# Tuning a nanobody against a chromate resistance protein

The target is a chromate resistance protein, or possibly one domain of it, from an Acidobacteriota bacterium.

Target sequence: MKKQYLNRSWVTRPRPGIDRVSSAWLIRRFIDPNAKFVFSDDPKRHPDAIPFDMFQAGGFGHRGEDCTFENLRKEFAIRDPKVATLAEIIHDADLADEKFGQGEGLGLDRVLIGWAQQGISDEELLRRGMELIDGLYHSSM

Starting nanobody, numbered sequentially along the chain: QVQLVESGGALVQPGGSLRLSCAASGFTVNDYDLRWYRQAPGKEREWVAGMQAGGDLKSYEDSVKGRFTISRDDARNTVYLQMNSLKPEDTAVYYCNVKLWRSYWGQGTQVTVSS

The two are predicted to dock like this:
């Protein structure tokens, strides 16, 4: 099972927000260290890529009460306590349902939105956003 | 001002059908990803269906696949959930959701499926 997710392309929608940026960070750090990320509105243009947070069967996404980050964490049994803390932060930023009472992710998500509005490319958005998520990860106790 | 107002929830017998509506204001429904969630008493709010911005790609939770259909009417700025072959397990408050700069939720509409 894990080998099928190594050295893969992963596809998601353009203009990634905090759920997709953090999901890409999780993929590269804990699932597929050599992950290549592709941005498309149509996953059929990338049939060999694994979709995440796209509206098509066979990928990873919002499931039950969970956002995409949470779905990936559970599907790959990632038990790191700092990732568990991130999952709460990402959930509350993405869904705004106040499930965990974590407020810091909303501000980070708004920075990502602002960068996209400045015309920053999807690849650069991901690079910058993954640095933010990595910093947030290391700030956790 | 962003607002979502769900309607169409009712009491229905098993096997029946309902169409839920979500009237949106303050944004254009075609420009954003649209989702339906539901919450049964004493349970967490759970994703049911989603529809991609600007396109026709749709996805569904496994237990509703083939029975529920999400759609939108851009002229009316409204999102729909067509629910067929309803089961008692579908009893819940149904919420529509959009993510702009943050997530917005409607107040919900009650669907009750019972004999």
């Amino acid at each position: 099972m894990k080998k099928q997710y190594l050295n893969r392309s992963w596809v998601t929608r353009p203009r990634p927000g905090i759920d997709r940026v953090s999901s890409a960070w999780l993929i590269r750090r804990f699932i597929d260290p050599n992950a290549k990320f592709v941005f498309s509105d149509d996953p059929k243009r990338h049939p060999d890529a694994i979709p995440f947070d796209m509206f098509q069967a066979g990928g990873f996404g919002h499931r039950g009460e969970d956002c995409t980050f949470e779905n990936l964490r559970k599907e790959f049994a990632i038990r790191d306590p700092k990732v568990a803390t991130l999952a709460e932060i990402i959930h509350d930023a993405d869904l705004a349902d106040e499930k965990f009472g974590q407020g810091e992710g909303l501000g980070l998500d708004r920075v990502l939105i602002g960068w996209a509005q400045q015309g920053i490319s999807d690849e650069e958005l991901l690079r910058r956003g993954m640095e933010l998520i990595d910093g947030l990860y290391h700030s956790s106790m | 001002q962003v607002q979502l107002v769900e309607s169409g929830g009712a009491l229905v017998q098993p096997g029946g059908s309902l169409r839920l509506s979500c009237a949106a204001s303050g944004f254009t429904v075609n420009d954003y990803d649209l989702r339906w969630y539901r919450q049964a008493p004493g349970k967490e709010r759970e994703w049911v269906a989603g529809m991609q911005a600007g396109g026709d790609l749709k996805s569904y939770e496994d237990s509703v696949k083939g029975r529920f259909t999400i759609s939108r009417d851009d002229a009316r700025n409204t999102v729909y959930l067509q629910m067929n072959s309803l089961k008692p397990e579908d009893t819940a408050v149904y919420y529509c959701n959009v993510k702009l700069w943050r997530s917005y939720w409607g107040q919900g509409t009650q669907v009750t499926v019972s004999s």

The site combines target loops, which carry Arg13, Phe55 and His62, with helices that carry Asp94, Leu95 and Asp109. Every structure and effect here is predicted, and none is measured. Each variant makes one swap in the template, the best design so far.

## R35G

The binder's Arg35, in CDR1, forms a salt bridge with target Asp53 but also sits near positively charged Arg13. The predicted effect of R35G on binding is detrimental. No reliable pose emerges, though losing a long, basic side chain is a plausible cause.

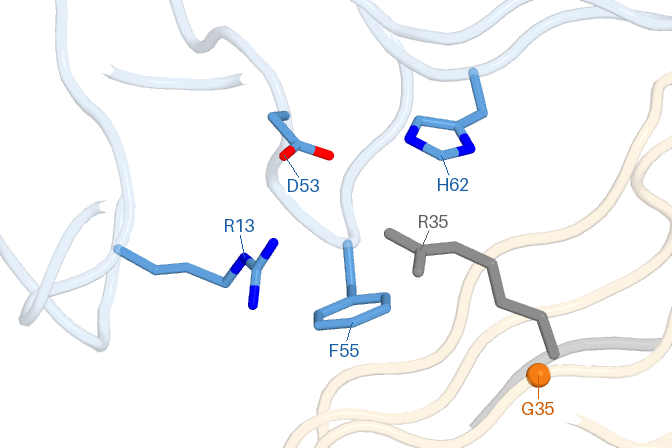
R35G with target Arg13, Asp53, Phe55 and His62, showing the old side chain in gray, the new in orange and the target in blue. Dashes in these pictures mark polar contacts in a single prediction; the text follows the consensus of the predictions, so the two can differ.

## S59W

Ser59, in CDR2, rests against target Phe55. Here's what S59W does to this binder: it sharply lowers predicted affinity. The variant cannot be placed with confidence, and tryptophan may simply be too large to fit.

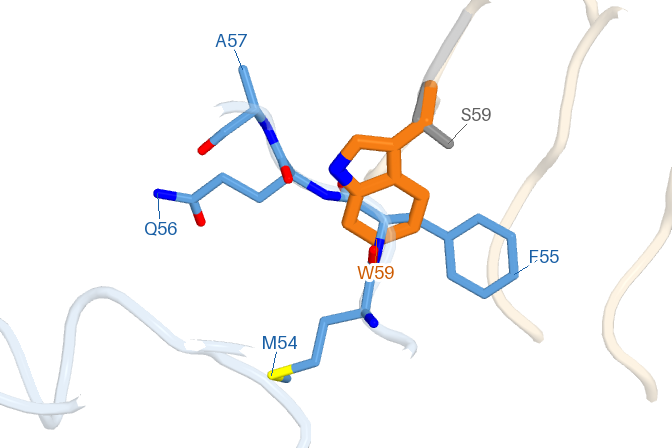
S59W laid onto the earlier pose, with target Phe55 and Gln56.

## A53S

The binder's Ala53, also in CDR2, makes no lasting target contact. Set against the template, the A53S variant is predicted to be a roughly equivalent binder. Serine finds no steady partner either, which probably explains why, and alanine stays.

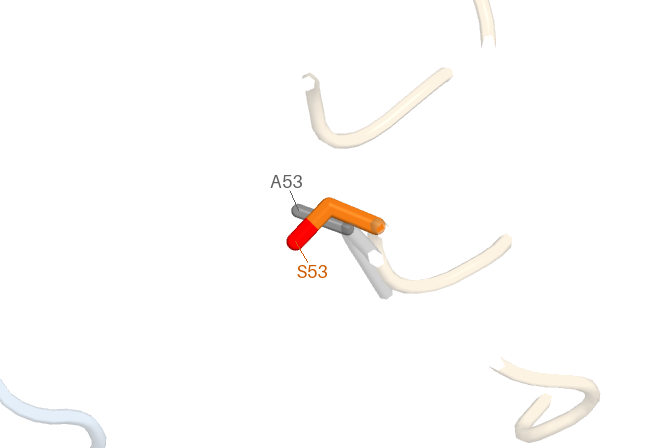
A53S, with no target residue close enough to draw.

## S59G

This swap removes the binder's Ser59 side chain from beside target Phe55. For the S59G variant, the computed strength of binding grows, and it becomes the template.

Glycine only grazes Phe55. Binder Gln52 gains a hydrogen bond to target Asp41 while leaving Arg13, and binder Leu57 reaches target Met54. The salt bridge from binder Arg35 to target Asp53 disappears. The extra room may let CDR2 settle more comfortably.

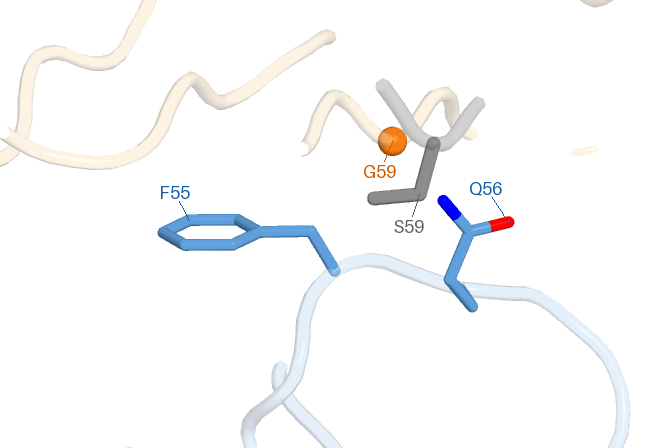
S59G with target Phe55 and Gln56.

## G59M

Methionine now replaces the binder's Gly59, which just brushes target Phe55. For the G59M variant, the modelled affinity declines steeply.

Methionine lies against target Phe55 and Gln56, but the new contacts with Asp41 and Met54 vanish, and binder Trp47 comes off target His62. Bulk here seems to push neighboring residues out of place.

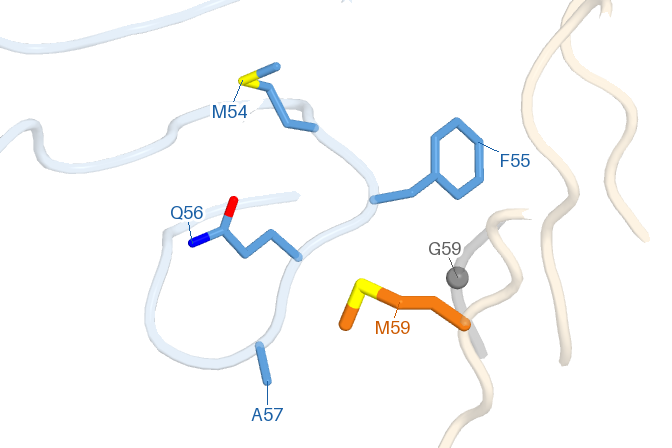
G59M with target Met54, Phe55 and Gln56.

## R35K

In the template, Arg35 remains near the like charge of target Arg13. Given R35K, the variant is expected to roughly equal the template in binding. Lysine lightly touches target Phe55 and His62. Unlike glycine, it preserves charge and much of the length, which may be enough. Arginine stays.

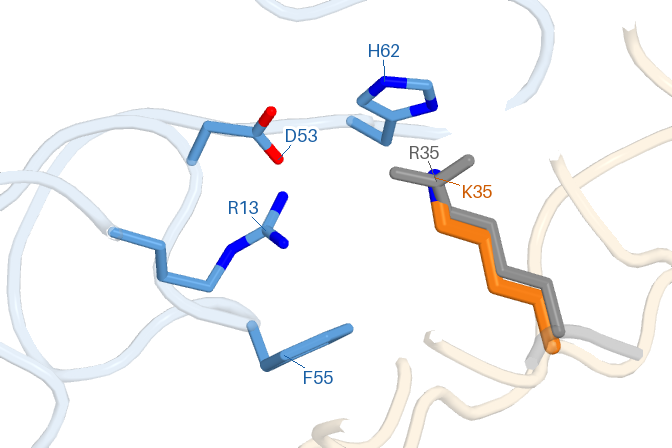
R35K with target Arg13, Asp53, Phe55 and His62.

## L100A

Leu100, in CDR3, makes only glancing contact with target Ile113. The predicted effect of L100A on binding is favorable, and the swap joins S59G in the template.

Alanine touches Ile113 just as lightly. Elsewhere, binder Gln52 and Leu57 close on target Arg13, while binder Arg35 no longer crowds that charge. Binder Asp33 loses its packing against target Phe55, and Gln52 its hydrogen bond to the target's Asp41 backbone. The gain may come from this resettling, since local contacts do not explain it.

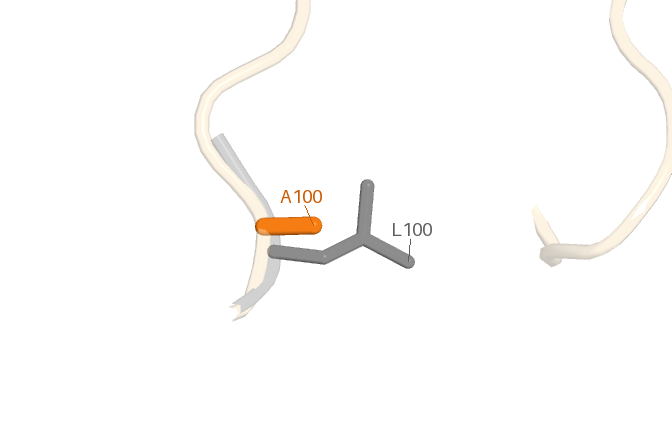
L100A, with no target residue near enough to show.

## V29D

Val29, in CDR1, has no consistent partner on the target. Here's what V29D does to this binder: it raises predicted affinity. The swap is carried forward.

Aspartate has no steady partner either, but nearby binder Asp31 gains a salt bridge with target Arg15. That suggests an indirect effect on the loop, apparently outweighing a new approach between binder Asp33 and similarly charged target Asp53.

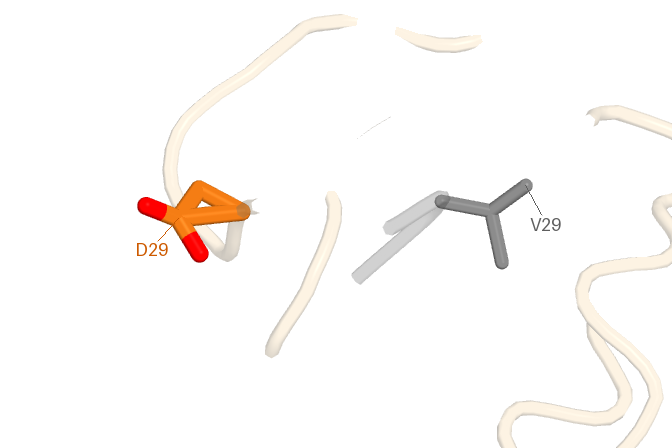
V29D, with the old binder laid onto the new pose and no target residue in drawing range.

## S103L

Ser103, in CDR3, hydrogen bonds to the backbone of target Asp94 and Leu95 and nestles against Leu95. Set against the template, the S103L variant is predicted to be a far weaker binder.

Leucine contacts target Asp94, Leu95 and Ala96 but makes neither hydrogen bond. Across the interface, binder Leu57 loses target Met54 and Phe55. Greasy bulk looks like a poor substitute for a small hydroxyl beside polar backbone.

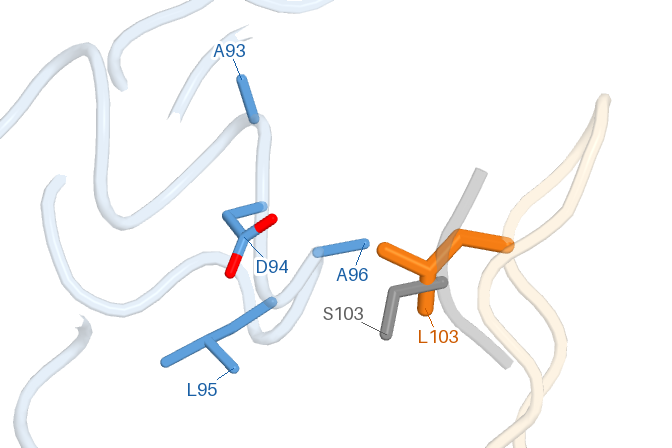
S103L with target Asp94, Leu95 and Ala96.

## D33N

Asp33, in CDR1, forms a salt bridge with target Arg13 while lying near acidic Asp53. For the D33N variant, the computed strength of binding shrinks. Asparagine hydrogen bonds to Arg13 but carries no charge, so the salt bridge is probably worth more than relief from the nearby repulsion.

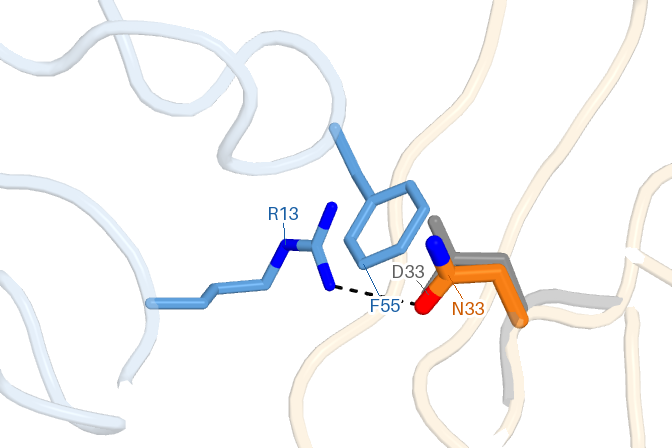
D33N with target Arg13 and Phe55.

## D33F

The same binder aspartate, paired with target Arg13, now becomes aromatic. For the D33F variant, the predicted affinity declines sharply.

The ring sits against target Arg13 and Phe55, and other contacts appear, including a salt bridge from binder Arg45 to target Asp97. These apparently cannot compensate for a side chain that offers Arg13 neither charge nor a hydrogen bond.

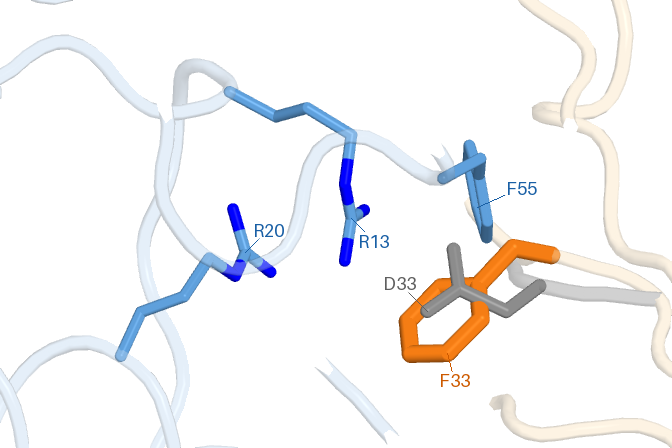
D33F with target Arg13, Arg20 and Phe55.

## L57S

The binder's Leu57, in CDR2, tucks among target Arg13, Pro43, Met54 and Phe55. Given L57S, the variant is expected to fall short of the template in binding. Serine only skims target Asp41, Met54 and Phe55, and is likely too short and polar to cover this largely hydrophobic patch.

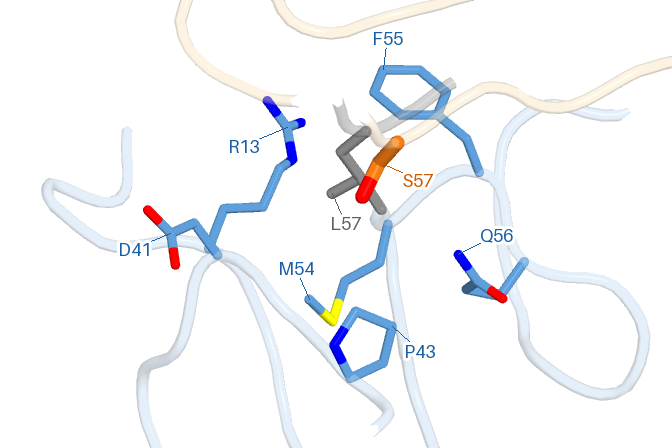
L57S with target Arg13, Pro43, Met54 and Phe55.

## G59I

A branched side chain goes in at binder Gly59, which scarcely meets target Phe55. The predicted effect of G59I on binding is strongly detrimental.

Isoleucine presses on target Phe55 and Gln56. Despite some added packing elsewhere, binder Leu57 loses target Arg13 and Met54, and binder Ser103 loses its hydrogen bond to target Leu95. As with tryptophan and methionine, crowding is the likely problem.

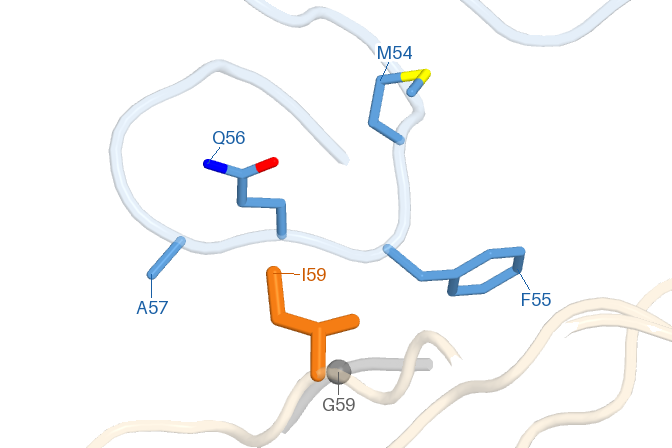
G59I with target Met54, Phe55 and Gln56.

## K99T

The binder's Lys99, in CDR3, lies along target Asp94 and forms a salt bridge with Asp109. Here's what K99T does to this binder: it greatly lowers modelled affinity.

Threonine holds no steady contact. The bridges from binder Asp31 to target Arg15 and from binder Arg35 to target Asp94 also break, with Arg35 returning to target Asp53, near Arg13. Lysine's reach and charge probably anchor this acidic side of the site.

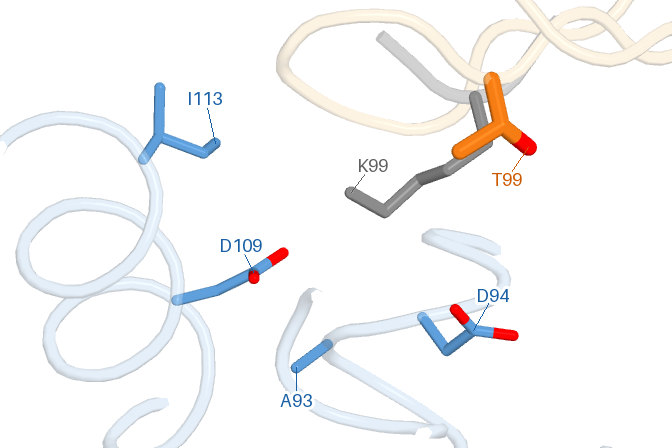
K99T with target Asp94, Asp109 and Ile113.

## S103K

Lysine replaces binder Ser103, the hydrogen bond partner of the target's Asp94 and Leu95 backbone. Set against the template, the S103K variant is predicted to be a weaker binder.

The lysine hydrogen bonds to the backbone of target Ala93 and pairs with Asp109. However, binder Lys99 loses its own bridge to Asp109, and binder Arg35 shifts from target Asp94 to Asp53. The new charge seems merely to take over an existing partner, though its polar contacts may explain why it costs less than leucine.

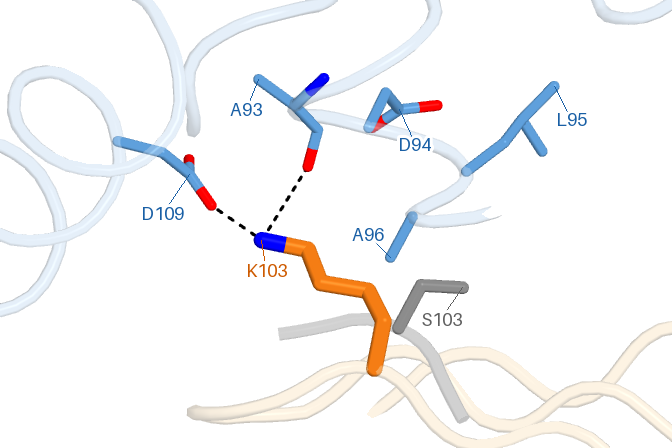
S103K with target Ala93, Asp94 and Asp109.

## S59G/L100A/V29D

The best design overall carries S59G/L100A/V29D. It is predicted to bind far better than the starting nanobody, with a confidently modelled interface.

Final sequence: QVQLVESGGALVQPGGSLRLSCAASGFTDNDYDLRWYRQAPGKEREWVAGMQAGGDLKGYEDSVKGRFTISRDDARNTVYLQMNSLKPEDTAVYYCNVKAWRSYWGQGTQVTVSS

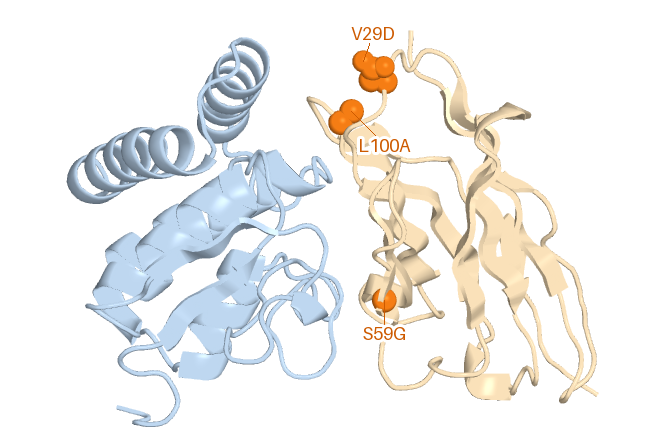
The final complex, with the target in pale blue, the binder in pale orange and S59G/L100A/V29D as orange spheres.

## What this target wants

The predictions favor matched charges on both sides of the site. Binder Asp33 and Asp31 meet target Arg13 and Arg15, while the long, basic Lys99 and Arg35 meet target Asp109 and Asp94. They also favor hydrophobic Leu57 against the target's Met54 and Phe55, and small, polar Ser103 against its backbone. In the framework, Tyr37, Trp47 and Trp105 engage target His62, Gly64 and Leu95, although no swap tests them.

The favored swaps, glycine at binder position 59, alanine at 100 and aspartate at 29, touch the target little or not at all, and probably help other residues sit well. The predictions argue against bulk at 59 or 103, shrinking Leu57 to serine, and removing the charge at 33, 35 or 99, even when a replacement brings new contacts of its own.